The binder covers a mixed surface on its target, a response regulator transcription factor from Pedobacter boryungensis. Nonpolar side chains from helices and a neighbouring loop lie beside a cluster of acidic residues and a lysine.

The target sequence, which may be a single domain of the protein: MMKKSIYVLEDEAVLRELFTYLLSQDGFQVSAYPNATTFHAALGQHDLPDMMLLDVCLPDGNGADICKELKSHKQTKDIPILIMSATDDLLSIKIESSADDHLEKPFDIDTFKEKTRKLASMTVRL

The starting design, a 91-residue helical minibinder: SEIEKILEEMEELVEELEKIAGEDFKKPFKELKKKVENNEDEKDKLFYIINFLVYVKERVLGKGGKFDEKIKKKILDRLDELIEEARKLLQ

In silico complex, binder last:
């Protein structure tokens, strides 16, 4: 079976390390980015991932806006996107951004793994 | 333990946030403590701690003008100190 790939956009370095740890346990190949600028550069230079995990709160942008933009483009619209944030209105933000699912911080490990596994299974690769 | 020490500091911060801004982090903090107490894995405990601290940090950043800027900076600096304390325990 091919290893599933995930891009992670999270500005907090320790949380990026922990996401990488948890996702690697599930067999993901993880590419983690600290800001919108490096995330966008990677999208232009590398093969697209099987799914993305985007934090809404970023130092140089808004992950919900990034999600909305990605869903408007032919090349990226079908990539499953999980958004996460501490905001009260994350469900409304998920709907407006067209994200495939959402995670309200703080969340437990089992919910995180369940949702990432589910979304990654939506992408078929030959 | 070092984790218990961090949790005590976090509780002090949560109580201070309620006094300063009326922000209620007590319920999610109580739930965090249960997850840490019921978990055997040190990395999983640290995940829950850091996930909570980042949650508080994002709420403080996202409240747009609810905090005086001087108070906001003090809170964010304290949160970053706690995150760093927890990070040292990952190694």
């Amino acid at each position: 079976m091919m290893k599933k790939s995930i891009y992670v956009l999270e500005d907090e370095a320790v949380l990026r390390e922990l996401f990488t740890y948890l996702l690697s346990q599930d067999g993901f190949q993880v590419s983690a980015y600290p800001n919108a600028t490096t995330f966008h550069a990677a999208l232009g230079q590398h093969d697209l991932p099987d799914m993305m995990l985007l934090d809404v709160c970023l130092p140089d942008g808004n992950g919900a806006d990034i999600c909305k933009e990605l869903k408007s483009h032919k090349q990226t619209k079908d990539i499953p996107i999980l958004i996460m944030s501490a905001t009260d209105d994350l469900l409304s933000i998920k709907i407006e951004s067209s994200a495939d699912d959402h995670l309200e911080k703080p969340f437990d490990i089992d919910t995180f793994k369940e949702k990432t596994r589910k979304l990654a299974s939506m992408t078929v690769r030959l | 333990s070092e984790i218990e020490k961090i949790l005590e500091e976090m509780e002090e911060l949560v109580e201070e946030l309620e006094k300063i801004a009326g922000e209620d982090f007590k319920k999610p903090f109580k739930e965090l403590k249960k997850k840490v107490e019921n978990n055997e894995d040190e990395k999983d405990k640290l995940f829950y701690i850091i996930n909570f601290l980042v949650y508080v940090k994002e709420r403080v950043l996202g409240k747009g003008g609810k905090f005086d800027e001087k108070i906001k900076k003090k809170i964010l600096d304290r949160l970053d100190e706690l995150i760093e304390e927890a990070r040292k325990l990952l190694q």

Nothing here is tested at the bench: the structures and every change in binding come from a model. Each round mutates the template, meaning the best design so far, and is compared with it. Mutations are always in the binder, whose third helix supplies most of the interface.

What does R59K, in helix 3, do to the starting design? Predicted affinity decreases. Lysine keeps arginine's salt bridge with the target's D88 and its hydrogen bond to the backbone of A86, but no longer rests against A86. The charge is unchanged, so the broad, flat end of arginine probably offers a fit that lysine cannot copy.

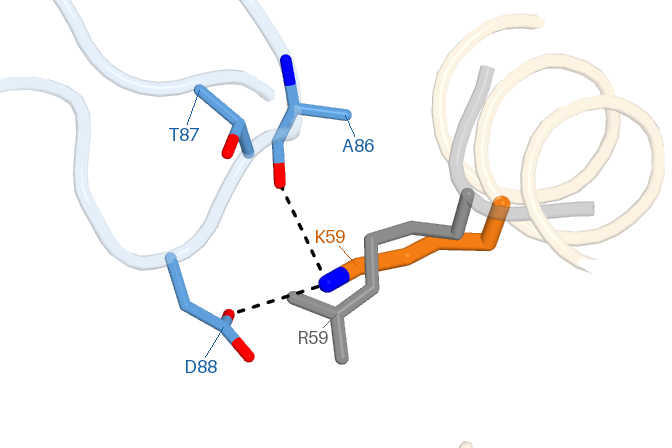
R59K beside the target's A86, T87 and D88, with the old side chain in gray, the new one in orange and target residues in blue. Only one of the repeated predictions is pictured each time, with dashes for its possible hydrogen bonds; a bond that most other predictions lack is treated as absent in the text.

How does K43Q, at the other end of that helix, fare? It comes out behind in the prediction. The lysine lies against the target's Y21, whereas glutamine finds no lasting partner, and the binder's F47 also loses touch with the target's L15. Lysine's long hydrocarbon stem may be what suits the aromatic ring.

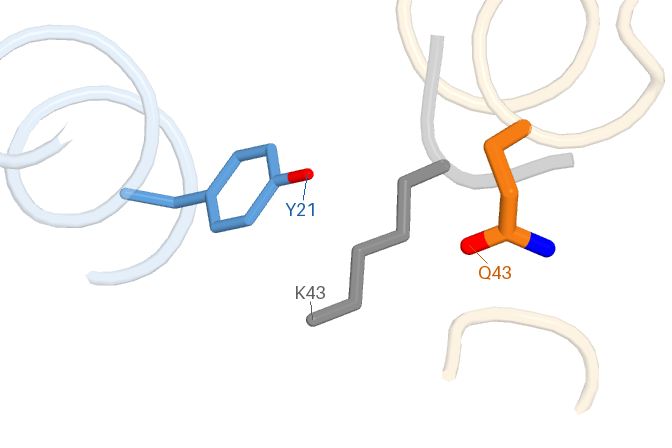
K43Q with the target's Y21.

Does D24N, in a binder loop, make a difference? The prediction is essentially unchanged. Neither aspartate nor asparagine has a steady contact with the target, so removing this charge has little to act on. The starting design remains the template.

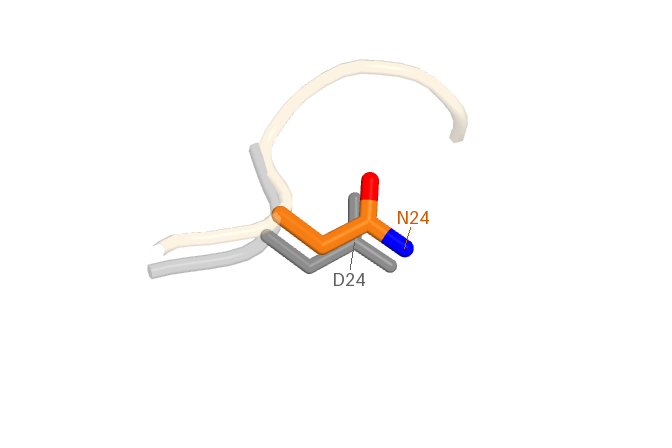
D24N, with no target residue near enough to be drawn.

What follows from N51Y, in the middle of helix 3? It is predicted to destabilize the complex severely. Asparagine touches the target's P106 and hydrogen-bonds to the backbone of F107. Tyrosine gives up that bond while spreading across L15, K105, P106 and F107. Meanwhile the binder's D44 leaves the target's I109, and F47 leaves L15 and F19. The ring may be too bulky to let its neighbours settle, even though it touches more of the target itself.

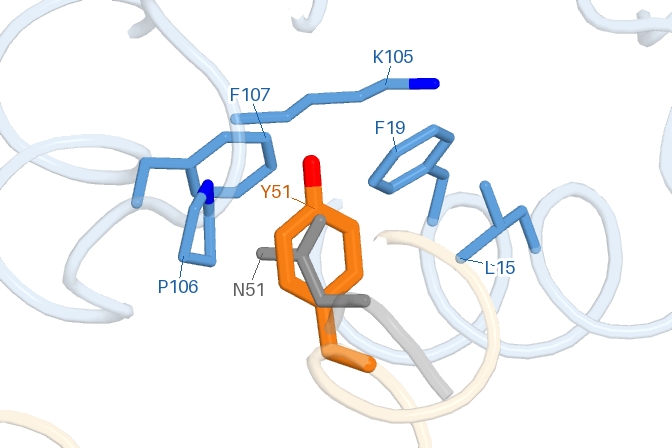
N51Y among the target's L15, F19, K105, P106 and F107.

What happens with L46S, also in helix 3? The design comes out far behind in the prediction. Leucine only grazes the target's L18 and serine makes no steady contact, so the direct loss seems too small to explain this. Elsewhere, the binder's N51 gains contact with the target's F107, but F47 loses L15 and F19, and I50 loses L15. Perhaps the leucine supports the binder's own fold and so positions those neighbours.

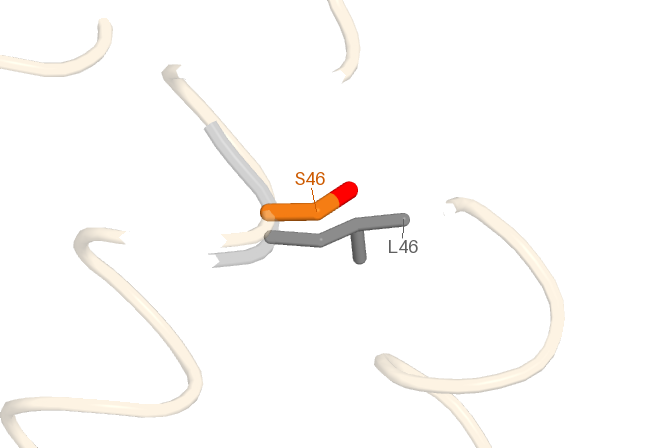
L46S, with no target residue within drawing range.

Where does Y55L, further along the helix, leave the design? Predicted affinity decreases sharply. Tyrosine spans the target's A86, K105 and P106, while leucine reaches only P106. The binder's F47 and I50 again slip off the target's L15, and F47 off F19, although the binder's R87 picks up the target's E17. A long, flat ring appears to bridge these target loops in a way that a shorter, branched side chain cannot.

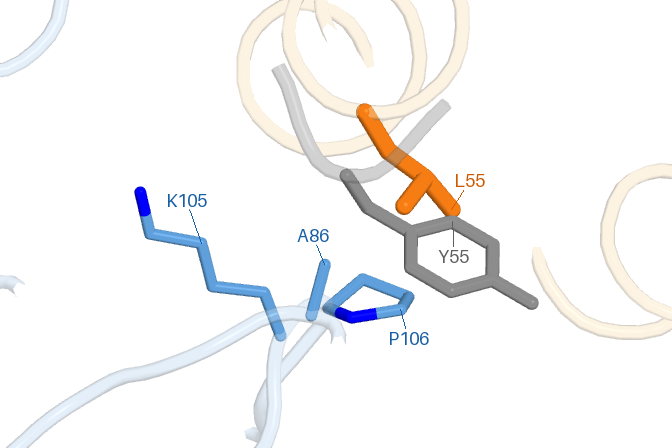
Y55L next to the target's A86, K105 and P106.

How does R59N compare with the template? It is predicted to destabilize the complex. Asparagine preserves the hydrogen bond to the backbone of the target's A86, but loses both the snug fit against that residue and the salt bridge with D88. The binder's F47 also parts from the target's L15. Since lysine and asparagine both keep the hydrogen bond, that bond alone seems insufficient to match arginine.

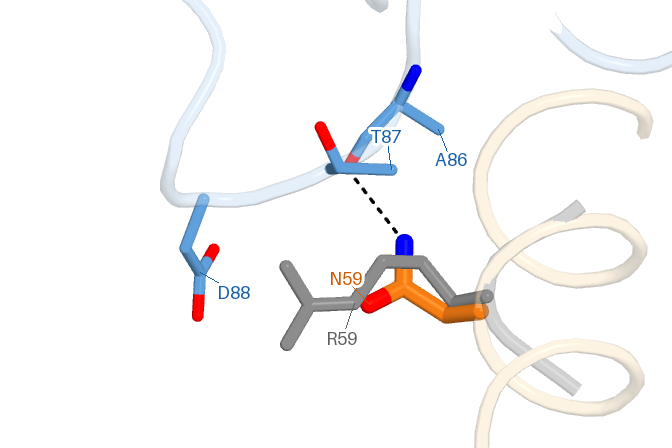
R59N with the target's A86, T87 and D88.

What is the effect of N51I? This mutation comes out ahead in the prediction and becomes the template. Isoleucine cannot make asparagine's hydrogen bond to the target's F107 backbone, but it nestles against L18, P106 and F107. The binder's F47 trades the target's L15 and F19 for Y21, and D44 lets go of I109. Tyrosine brings much the same losses, so they cannot alone explain its result. More likely, this nonpolar spot suits a medium-sized aliphatic group better than a large ring.

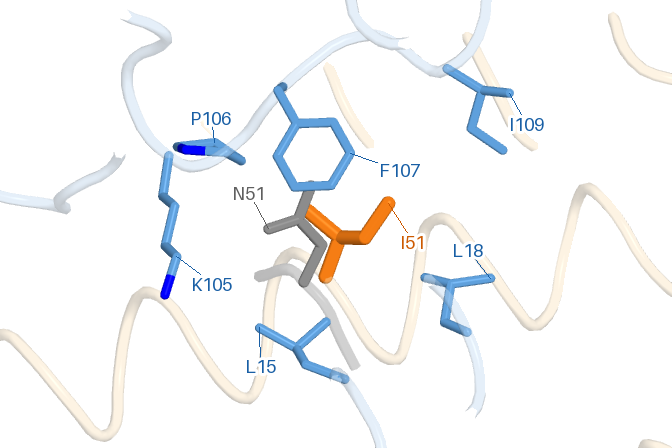
N51I amid the target's L15, L18, K105, P106, F107 and I109.

With N51I in place, what does E11K in helix 1 change? Predicted affinity stays about level. The binder's position 11 has no stable contact with the target as either glutamate or lysine, which probably explains why even a charge reversal goes unnoticed. The mutation is not kept.

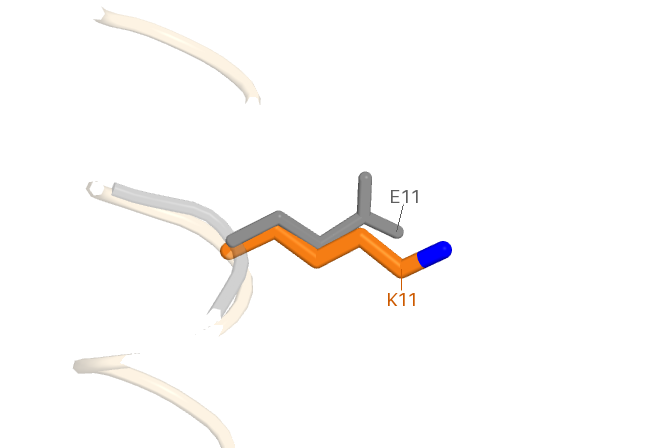
E11K, with no target residue close enough to appear.

What comes of I51V? Predicted affinity decreases, and isoleucine stays. Valine, one carbon smaller, still meets the target's P106 and F107 but falls short of L18. The binder's D44 regains the target's I109, and F47 shifts from Y21 toward L22 and F107, without making up the difference. Taken with the tyrosine result, this suggests a narrow size preference at position 51.

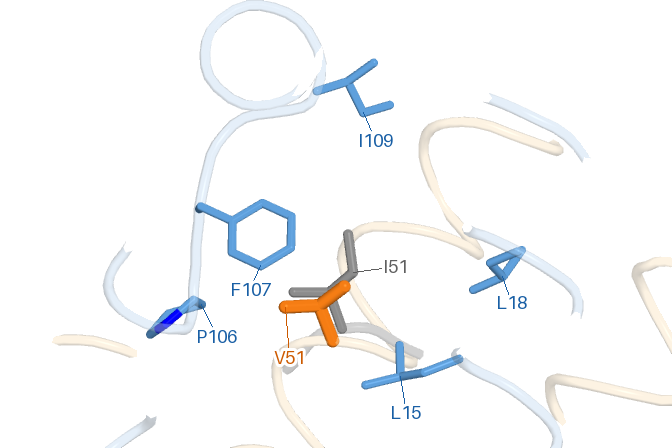
I51V with the target's L15, L18, P106, F107 and I109.

How does the complex respond to E58L, late in helix 3? The mutation is predicted to destabilize it greatly. Glutamate sits near the target's acidic E10, D11 and D55, which might look unfavourable, but it also leans on the target's K105 and forms a salt bridge with it. Leucine removes repulsion and salt bridge together, touching only A86. The pairing with K105 apparently outweighs the like charges, and a nonpolar group may be ill suited to such polar surroundings.

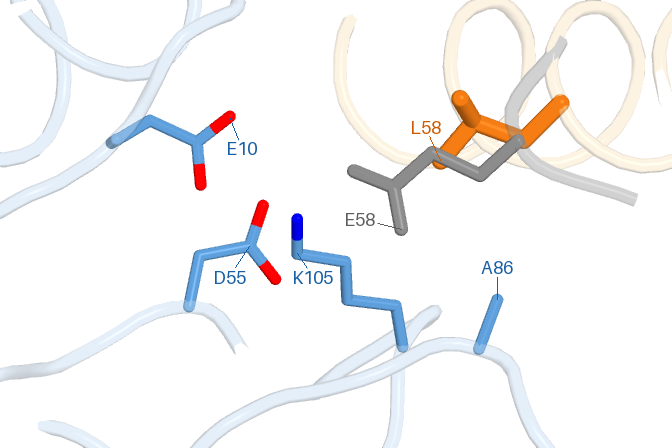
E58L near the target's E10, D55, A86 and K105.

What about V54D, one helical turn earlier? Predicted affinity increases, and the template now carries N51I+V54D. Valine touches the target's E12 and L15. Aspartate keeps L15 and adds a salt bridge with K105, despite lying close to the acidic E10, D11, E12 and D55. As at position 58, reaching the lysine seems worth the repulsion.

Other shifts may contribute too. The binder's F47 returns from the target's Y21 to L15 and F19, and D44 to I109, while I51 loses L18 and Y48 loses a hydrogen bond to D108.

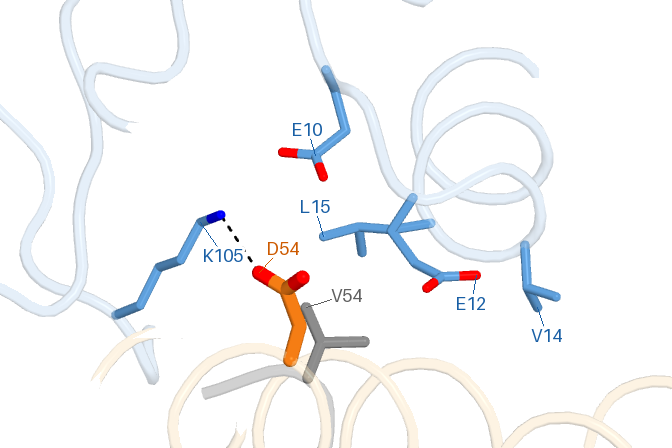
V54D among the target's E10, E12, V14, L15 and K105.

Does D44Y, early in helix 3, alter the picture? It comes out roughly even in the prediction and is not carried forward. Aspartate touches just the target's I109, while tyrosine also covers Y21 and L22 and hydrogen-bonds to Q25. The binder's Y48 recovers its bond to the target's D108, and E58 is no longer close to the target's E10. These changes look helpful, and the contacts do not explain the lack of a gain.

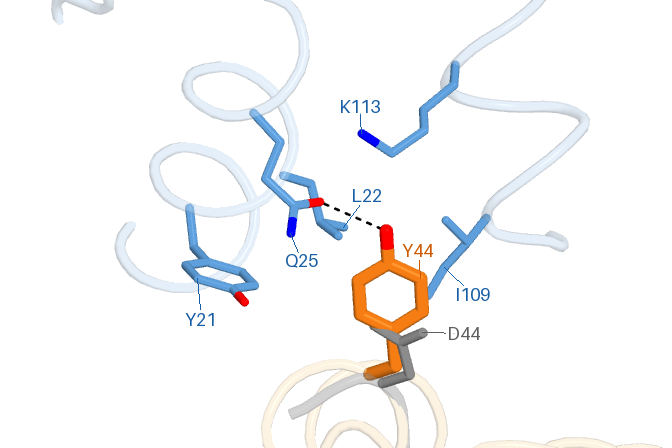
D44Y with the target's Y21, L22, Q25, I109 and K113.

What does Y48Q, a turn further on, bring? It is predicted to destabilize the complex. Tyrosine lies across the target's D108 and I109 and hydrogen-bonds to the I109 backbone, whereas glutamine merely brushes F107, D108 and I109. The binder's F47 swings from the target's L15 and F19 to Y21, and D44 loses I109, though I51 regains L18. Glutamine can form hydrogen bonds too, but probably lacks the reach and flat surface that serve tyrosine here.

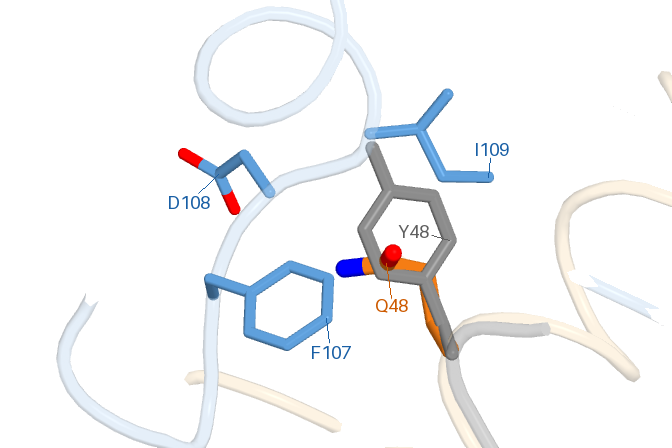
Y48Q beside the target's F107, D108 and I109.

How does the neighbouring mutation F47E turn out? Predicted affinity decreases. Phenylalanine occupies a nonpolar hollow formed by the target's L15, L18, F19, L22, F107 and I109, of which glutamate retains only L18 and I109. The binder's I50 loses L15 and L18 as well, and D44 loses I109. Hydrogen bonds from the binder's K43 and Y48 to the target's Y21 and D108, plus contact between I51 and L18, do not compensate. A charged group is presumably costly to bury here.

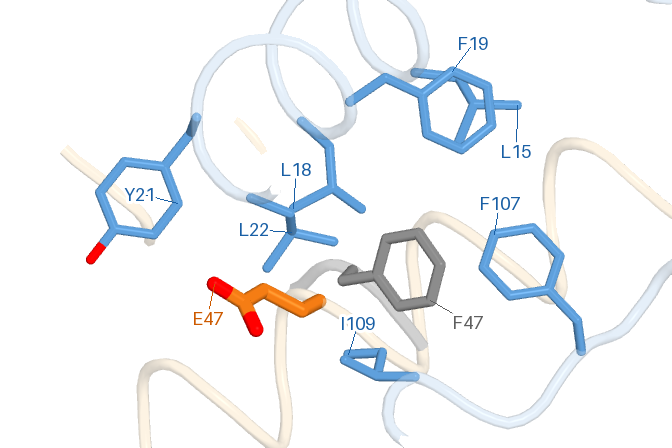
F47E surrounded by the target's L15, L18, F19, Y21, L22, F107 and I109.

What is the result of K43I? The predicted stability of the complex hardly moves, and lysine is retained. Isoleucine rests against the target's Y21 just as lysine does. The positive charge therefore looks dispensable, provided that some hydrocarbon surface meets the ring.

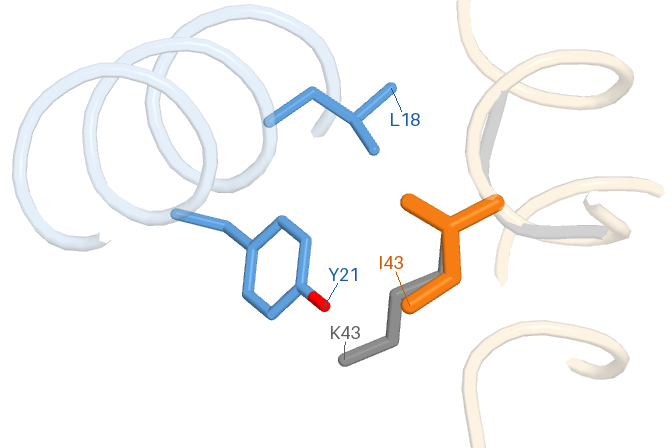
K43I with the target's L18 and Y21.

And what does K43S do at the same position? It comes out behind in the prediction. Like glutamine, serine fails to hold the target's Y21, and the binder's F47 again loses the target's L15. Across these variants, the side chains that keep contact with Y21 fare better than those that lose it, which supports a nonpolar role for position 43.

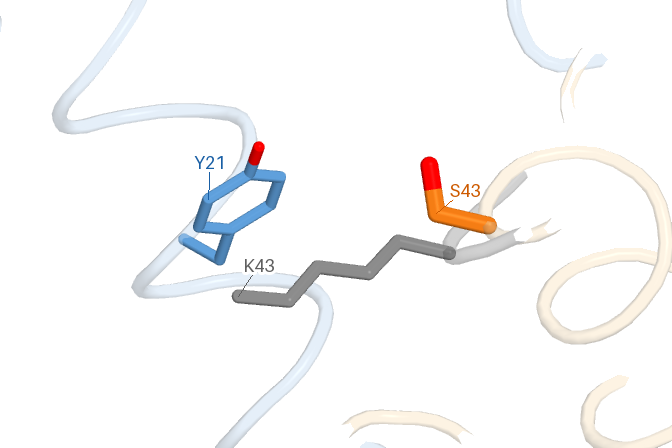
K43S and the target's Y21.

The best design overall is N51I+V54D, which comes out ahead of the starting design in the prediction and has a confidently modelled interface.

Its sequence: SEIEKILEEMEELVEELEKIAGEDFKKPFKELKKKVENNEDEKDKLFYIIIFLDYVKERVLGKGGKFDEKIKKKILDRLDELIEEARKLLQ

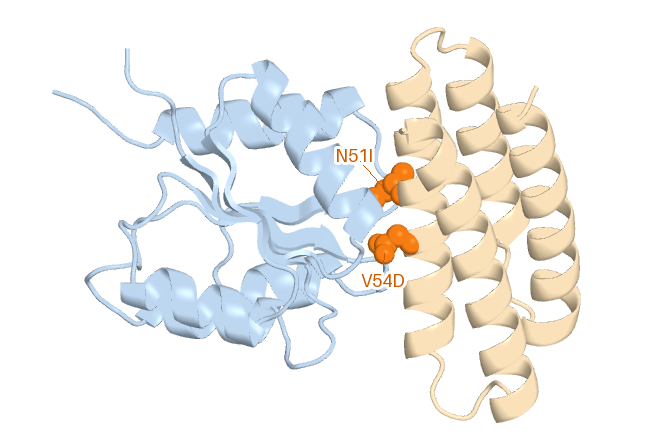
The whole final complex, with the target in pale blue, the binder in pale orange and the side chains changed by N51I+V54D as orange spheres.

For this target, the predictions favor a helix that fills the nonpolar patch and then follows with acidic side chains. On the binder, phenylalanine suits position 47, in the hollow around the target's L18, F19 and F107. Isoleucine suits position 51, against the target's P106 and F107, better than asparagine, the smaller valine or the bulkier tyrosine. The binder's D54 and E58 both pair with the target's K105 and are favored despite the acidic residues nearby.

Around that centre, the predictions favor tyrosine at binder position 48 for the target's D108 and I109, tyrosine at 55 for A86, K105 and P106, and arginine at 59 for A86 and D88. Lysine or isoleucine serves at 43 against the target's Y21, and leucine at 46 probably acts as structural support. Binder positions 11, 24 and 44 tolerate the substitutions tried. The changes to avoid are charge in the nonpolar hollow, shrinking the interface tyrosines or the arginine, polar substitutes such as serine at 43 or 46, and giving up a salt bridge to the target's K105 in order to escape like charges.